# Antibody substitutions against ferredoxin:thioredoxin reductase

The target is ferredoxin:thioredoxin reductase from a Euryarchaeota archaeon, possibly a single domain: MTAAISDEEIEKHTNTLRNFAKSTGYTLNPDDAFLRIIVIGLLENKKRFGYASCPCRIADGQLEKDKDIICPCVYRDPDLVEYGRCLCGLYVNEDYISGKKGREPIPDRRKTHKMSR

The starting antibody Fv, numbered sequentially along each chain: VH: EVQLQESGPGLVKPGGSLSLSCAASGFTFSNYLMSWVRQTPERGLEWVAYILPNGITSYAPSTVKGRFTVSRDNAKNTLYLQMNSLTSEDTAVYYCAASQFGYGGAFDYWGQGTLVTVSS VL: DIQMTQSPASLSASVGDRVTITCRASENVKKYLAWYQQKPGKSPKLLVYNANKLQEGVPSRFSGSGSGTDFSLTISSLQPEDFATYYCQHDFKTPFTFGSGTKLEIK

Backbone model:
Amino acid sequence: MTAAISDEEIEKHTNTLRNFAKSTGYTLNPDDAFLRIIVIGLLENKKRFGYASCPCRIADGQLEKDKDIICPCVYRDPDLVEYGRCLCGLYVNEDYISGKKGREPIPDRRKTHKMSR
Amino acid sequence: EVQLQESGPGLVKPGGSLSLSCAASGFTFSNYLMSWVRQTPERGLEWVAYILPNGITSYAPSTVKGRFTVSRDNAKNTLYLQMNSLTSEDTAVYYCAASQFGYGGAFDYWGQGTLVTVSS
Amino acid sequence: DIQMTQSPASLSASVGDRVTITCRASENVKKYLAWYQQKPGKSPKLLVYNANKLQEGVPSRFSGSGSGTDFSLTISSLQPEDFATYYCQHDFKTPFTFGSGTKLEIK
């Protein structure tokens, strides 16, 4: 399952994410070791499913069912506002960085979103 | 608070198999990266594997690759390690460990450890 | 794999002493270095993460420093409960690896 994802591939994707975040006004988690873990999870999901689904959510493995959790997921902004981070911790805001938020469990909006359709 | 409790000690012959479990409480298990770390007097502390909340894993190099499988059940707050084809080199104290969300593989919480002995 | 070299392997000191132990990584691990304390028969306890961040509940006499390949842990005034074995560990990339430990003994 854990294929040989090279350091070069990890670094390239991390830089892609940093550039995307910067150009869209978002901030990535400042911990490079944590980012590396999340990026490996994204790349592994991309190899498994063909798209980079959230590594901290259980994917259905079908693109049509997983569109809401493709990174950046549709839950990112409400979770950033309310909890200071997205569920996987890839995206963070100033409340997270300052330590005001981010230690609380984040309820899984995916279940609520799907149930409330 | 936070508690991690590994299953009881095990004695197994070379070539045998053993399953370890780790029961967690006092924190939201499904938000933590969970790891197994083992320790011997000769080799010291040795990270074995981690598993992300969604089941994505990573294993230490070839000494455990293909023989060990880490898994977790987030509904039961339990981490597992399946060990197969054991040798005397696998004799160690095995720790369950948790990494605080948002940080890499520094281990915030540790279980008490459980001794696995592989001996003929 | 990144090798972690600790020194010294053992150290004798008196209560009240200032001690420093070191850890060298074979490759640049940036700041992603942790320190643990372990007493006989007990599991390790995280003291410092990200080179210089003190874990909650750890006394302020402990401090970590360094980046890249060279790191140290300092105890500014040893207490009787500080006699233990200390390990460094990088968490920059897998496999995460530990130093061989520094045993701190009472003189």

All structures and effects come from comparing computed models, and none is measured.

## CDR-H2 and neighbouring loops

True or false: with heavy-chain Thr57→Asn, predicted binding falls below that of the starting design, our first reference.

Result: False; predicted binding is far better, and this candidate becomes the reference. Threonine has no steady contact, whereas asparagine packs against target Gly41 and hydrogen-bonds to Glu44 and Asn45. Its amide, both donor and acceptor, probably suits this polar helix face.

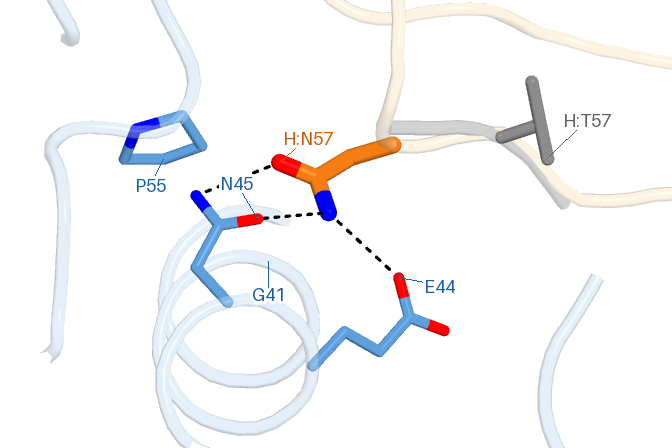
Heavy-chain Thr57→Asn by target Gly41, Glu44 and Asn45, with the old binder overlaid on the new pose (old side chain gray, new orange, target blue). In every panel, a dashed line is a polar contact in that particular model; a bond that most other predictions lack is treated as absent in the text.

Is the interaction likely to be reinforced by heavy-chain Asn31→Gln/Asn54→Ser with light-chain Asp91→Asn/Phe96→Trp?

Result: Yes, likely reinforced, and all four carry forward. Heavy-chain Gln31 adds packing on target Leu87, while Ser54 keeps a hydrogen bond to the target's Pro55 backbone. Light-chain Trp96 rests on target Ile37, which phenylalanine only grazes; position 91 stays peripheral. Heavy-chain Asn57 loses target Gly41 and Glu44. Added packing may explain the gain, but no substitution is isolated.

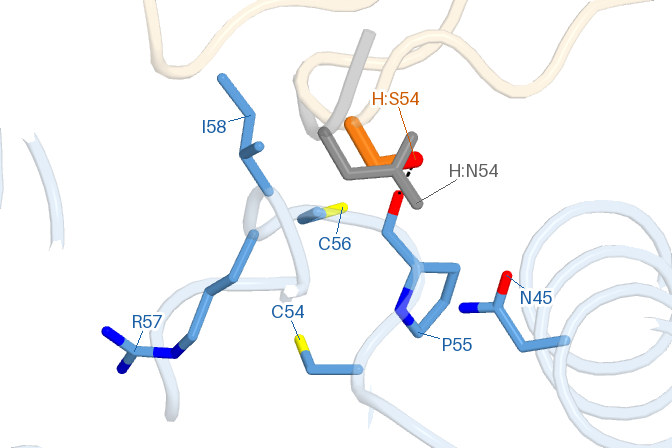
Heavy-chain Asn54→Ser beside target Pro55 and Cys56.

What is the expected affinity change for heavy-chain Gly105→Leu?

Result: None to speak of, so the reference stands. Leucine reaches target Ala33, Phe34 and Ile37, where glycine has no steady contact. However, light-chain Asn50 loses its hydrogen bond to target Asp31, perhaps cancelling the hydrophobic gain.

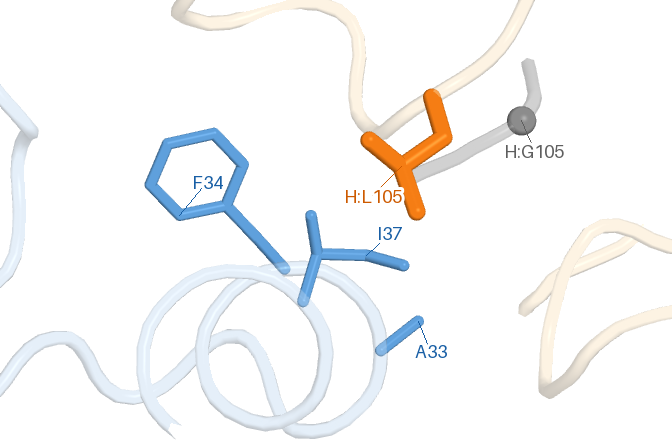
Heavy-chain Gly105→Leu by target Ala33, Phe34 and Ile37.

What is the predicted verdict on heavy-chain Leu52→Pro?

Result: Strongly detrimental. Leucine lies against target Ile37; proline meets Cys56 instead, in a different pose. Its rigid ring may distort the loop as well as remove a hydrophobic contact.

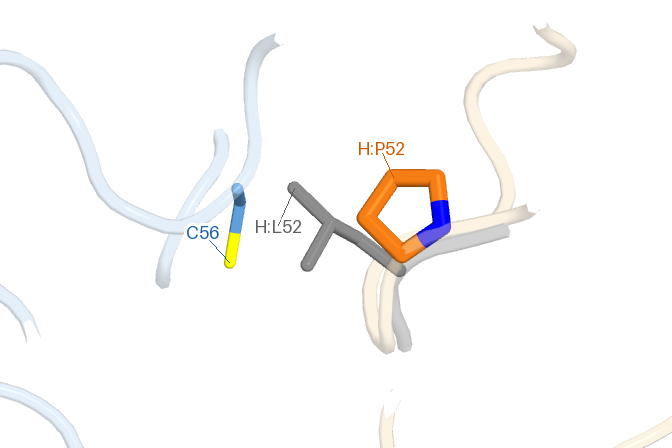
Heavy-chain Leu52→Pro near target Cys56, with the old binder overlaid on the new pose.

True or false: heavy-chain Leu52→Met/Pro53→Ser with light-chain Lys93→His is predicted to bind less well than the reference.

Result: True, predicted binding weakens. Heavy-chain Met52 keeps target Ile37 and adds Pro55, and Ser53 adds a hydrogen bond to the target's Cys56 backbone. But heavy-chain Leu33 and Tyr50 leave target Ile37, and light-chain position 93 trades a salt bridge with target Asp7 for a hydrogen bond to Arg36. The thinner cover over that isoleucine may be the cost.

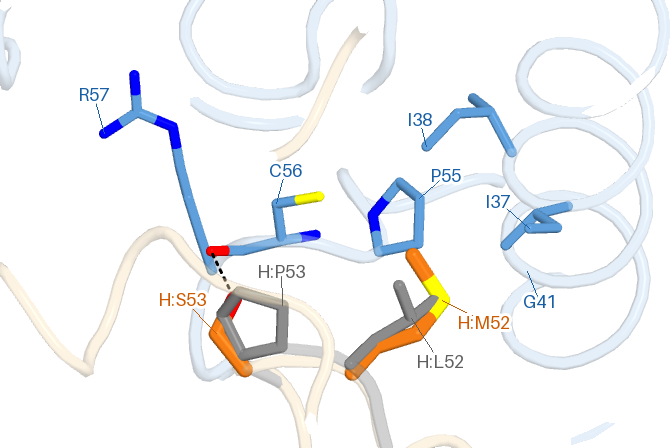
Heavy-chain Leu52→Met/Pro53→Ser by target Ile37, Pro55 and Cys56.

## Around the target's Pro55–Cys56 loop

Is the interaction likely to be reinforced by heavy-chain Ser54→Val/Gly102→Leu/Tyr109→Arg?

Result: No, likely badly undermined, and the model cannot place the antibody reliably. Valine lacks the hydroxyl that serine offers the target's Pro55 backbone, and leucine may crowd target Asn29, Asp31, Phe34 and Tyr96, which glycine just brushes. Heavy-chain Tyr109 has no steady contact to lose. The cause remains unresolved.

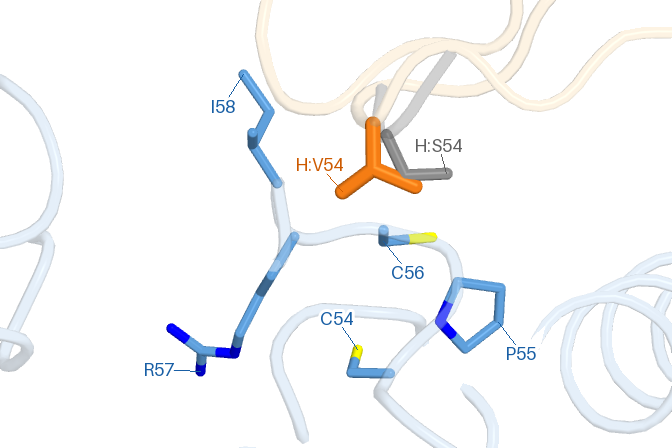
Heavy-chain Ser54→Val by target Pro55 and Cys56, overlaid on the reference pose.

What is the expected affinity change for heavy-chain Gln31→Asn/Ser54→Asn/Tyr103→Phe with light-chain Phe92→Gln?

Result: A large decrease, with no trustworthy pose. Both asparagines are accommodated in earlier designs, so suspicion falls on the other substitutions or the combination. In the reference, heavy-chain Tyr103 packs on target Asp31 and light-chain Phe92 on target Ala33; losing the former's hydroxyl or the latter's hydrophobicity might matter.

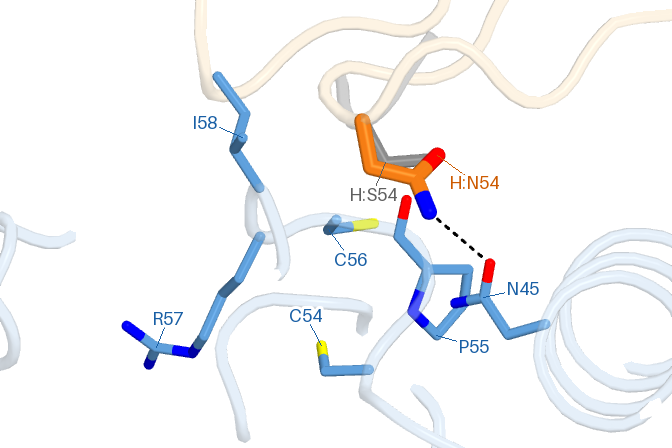
Heavy-chain Ser54→Asn beside target Pro55 and Cys56.

What is the predicted verdict on heavy-chain Phe101→Tyr?

Result: Neutral, and it is not kept. The ring moves from target Arg85 and Gly89 to Phe34, Cys56 and Cys88, while heavy-chain Gln100 gains a hydrogen bond to target Arg103. Either aromatic residue seems to serve.

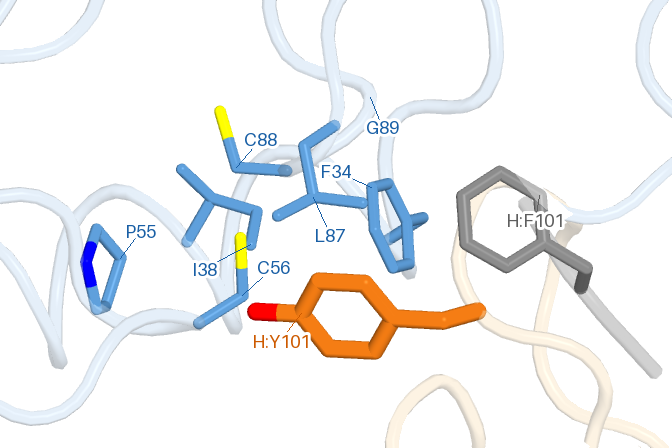
Heavy-chain Phe101→Tyr among target Phe34, Cys56 and Cys88.

True or false: heavy-chain Tyr50→Met/Ser54→Phe with light-chain Asn50→Lys is predicted to bind less well than the reference.

Result: True, far less well in the model, and the pose shifts. Heavy-chain Met50 keeps target Ile37, though Leu33 loses it. Heavy-chain Phe54 retains target Cys56 but gives up both packing and hydrogen bonding with Pro55, probably because it is bulky and nonpolar. Light-chain Lys50 turns a hydrogen bond with target Asp31 into a salt bridge, without rescuing the candidate.

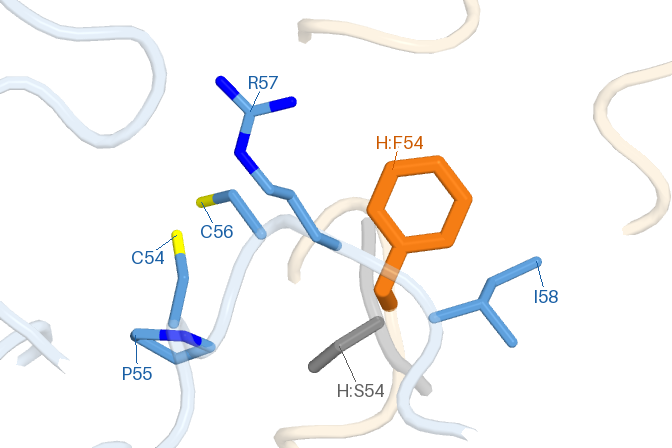
Heavy-chain Ser54→Phe beside target Pro55 and Cys56.

## Around the target's Asp31–Phe34 stretch

Is the interaction likely to be reinforced by light-chain Tyr32→Arg?

Result: No, likely severely undermined. Tyrosine covers target Asp31, Asp32 and Ala33 and hydrogen-bonds to the Asp32 backbone. Arginine gains a salt bridge with target Asp31 and a hydrogen bond to the Pro30 backbone, but abandons Asp32, and light-chain Asn50 loses its own bond. Opposite charge apparently cannot replace the ring's fit.

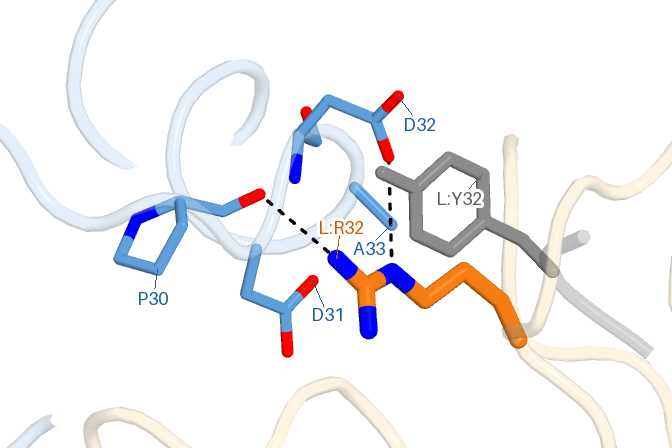
Light-chain Tyr32→Arg by target Pro30, Asp31, Asp32 and Ala33.

What is the expected affinity change for light-chain Tyr32→Val?

Result: A decrease. Valine reaches only target Ala33, which light-chain Phe92 no longer contacts. It is probably too short to span the site, and it has no hydroxyl for the target's Asp32 backbone.

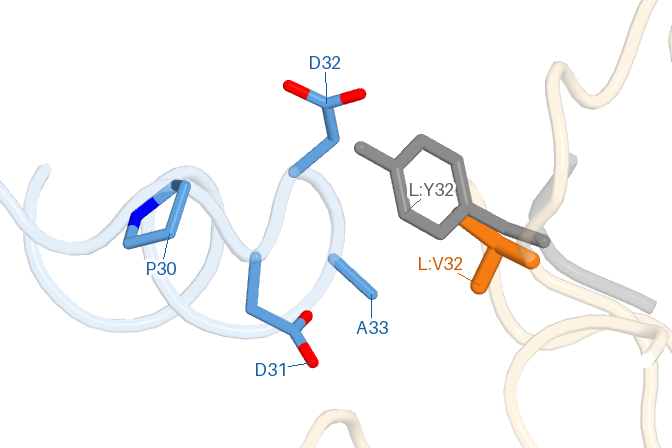
Light-chain Tyr32→Val by target Asp31, Asp32 and Ala33.

What is the predicted verdict on heavy-chain Thr28→Lys/Gly104→Asn with light-chain Asn50→Met?

Result: Detrimental. Heavy-chain position 28 still rests on target Pro105, and Asn104 packs on target Phe34, which glycine only skims. Light-chain Met50 forfeits the hydrogen bond to target Asp31, and heavy-chain Tyr50 leaves target Ile37. These losses plausibly outweigh the new packing.

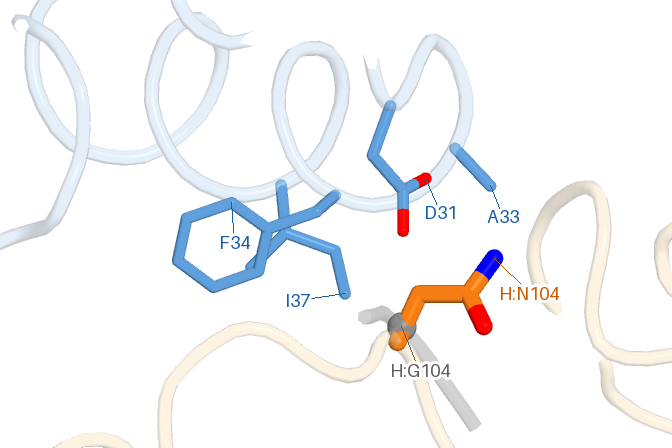
Heavy-chain Gly104→Asn by target Asp31, Phe34 and Ile37.

True or false: heavy-chain Gln31→Lys/Gln100→Trp/Gly102→Tyr is predicted to bind less well than the reference.

Result: True, by a wide predicted margin, and no dependable pose emerges. The reference's heavy-chain Gln31 packs on target Leu87 and Pro105 and bonds to the Ile106 backbone; lysine may disturb this. The two large rings replace residues that only graze the target and may not fit. Their separate effects are unknown.

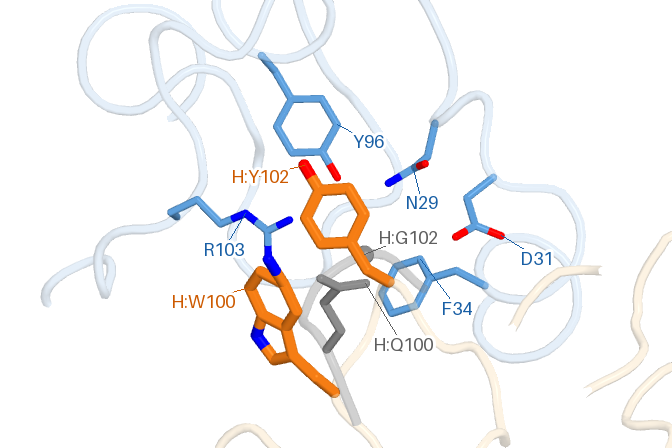
Heavy-chain Gln100→Trp/Gly102→Tyr by target Asn29, Phe34, Tyr96 and Arg103.

Is the interaction likely to be reinforced by light-chain Tyr32→Leu?

Result: No, likely greatly undermined. Leucine keeps packing on target Asp32 and Ala33 but loses Asp31 and the backbone hydrogen bond. All three replacements lose that bond and draw light-chain Phe92 off target Ala33, suggesting that tyrosine's shape and hydroxyl work together. The contacts do not explain why leucine fares worse than valine.

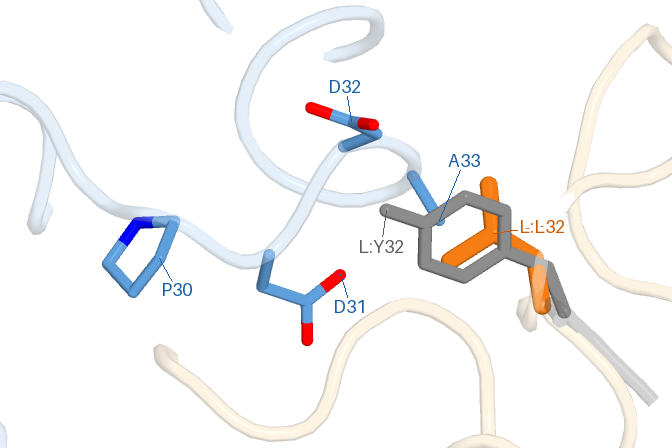
Light-chain Tyr32→Leu by target Asp31, Asp32 and Ala33.

## CDR-H3 and its neighbours

What is the expected affinity change for heavy-chain Ile56→Val/Phe101→Leu with light-chain Phe92→Val?

Result: An increase, making this the reference. Heavy-chain Val56 keeps target Gly41 and exchanges Pro55 for Glu44, while Leu101 moves from target Arg85 and Gly89 to Phe34 and Cys56. Light-chain Val92 only grazes the target, and Lys93 loses its salt bridge. Backbone hydrogen bonds appear from heavy-chain Gly102 to target Asn29 and Tyr96, and from heavy-chain Ser54 to target Pro55. Together, the smaller side chains may let the loops settle closer.

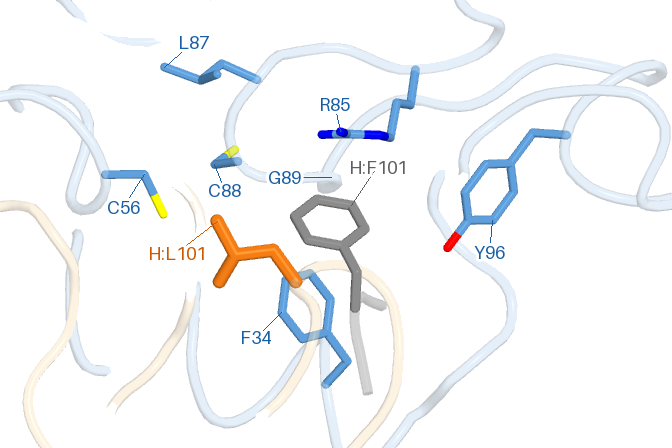
Heavy-chain Phe101→Leu among target Phe34, Cys56, Arg85 and Gly89.

What is the predicted verdict on heavy-chain Leu33→Arg/Tyr50→Ser/Tyr103→Arg/Gly104→Asp?

Result: Strongly detrimental, with a shifted pose. Heavy-chain positions 33 and 50 both stop packing on target Ile37. Heavy-chain Arg103 brings positive charge near the target's own Arg103, and heavy-chain Asp104 loses glycine's backbone hydrogen bond to target Asp31. Lost packing and charge repulsion probably both contribute.

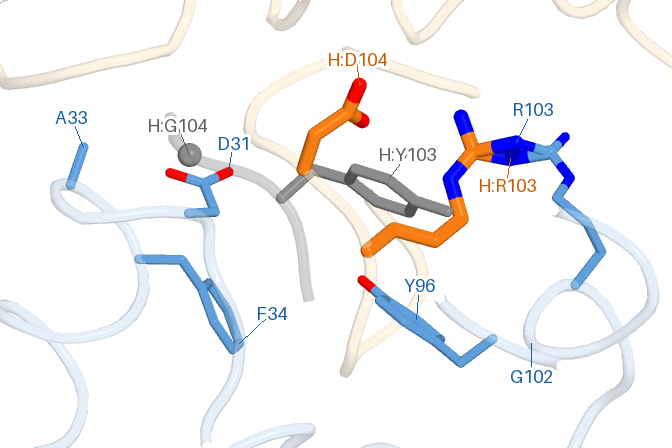
Heavy-chain Tyr103→Arg/Gly104→Asp near target Asp31 and Arg103.

## The whole interface

The best design carries heavy-chain Asn31→Gln/Asn54→Ser/Ile56→Val/Thr57→Asn/Phe101→Leu and light-chain Asp91→Asn/Phe92→Val/Phe96→Trp. Its interface is confidently modelled, and it is predicted to bind far better than the start.

Its sequence: VH: EVQLQESGPGLVKPGGSLSLSCAASGFTFSQYLMSWVRQTPERGLEWVAYILPSGVNSYAPSTVKGRFTVSRDNAKNTLYLQMNSLTSEDTAVYYCAASQLGYGGAFDYWGQGTLVTVSS VL: DIQMTQSPASLSASVGDRVTITCRASENVKKYLAWYQQKPGKSPKLLVYNANKLQEGVPSRFSGSGSGTDFSLTISSLQPEDFATYYCQHNVKTPWTFGSGTKLEIK

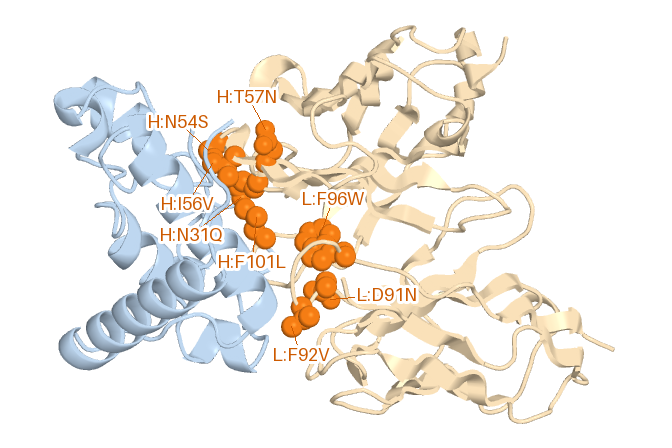
The final complex, target pale blue and binder pale orange, with substituted side chains as orange spheres.

The predictions favor hydrophobic cover for target Ile37, supplied by heavy-chain Leu33, Tyr50 and Leu52 and light-chain Trp96. The target's Pro55–Cys56 loop suits a small hydrogen-bonding residue at heavy-chain 54, with Leu101 bridging target Cys56 and Phe34. Heavy-chain Gln31 serves target Leu87, Pro105 and Ile106. Heavy-chain Asn57 brings a large predicted gain, although its initial contacts do not persist in the final model.

At target Asp31–Ala33, the predictions favor light-chain Tyr32, the clearest single requirement, alongside Asn50 for hydrogen bonding and Lys30 for a salt bridge. Heavy-chain Gly102 and Gly104 bond through their backbones and seem best left small.

The predictions argue against replacing light-chain Tyr32 or putting proline at heavy-chain 52. Less certainly, since these changes come in groups, they disfavor bulky or nonpolar residues at heavy-chain 54, large ones at heavy-chain 102, uncovering target Ile37, and like charges beside target Asp31 or Arg103.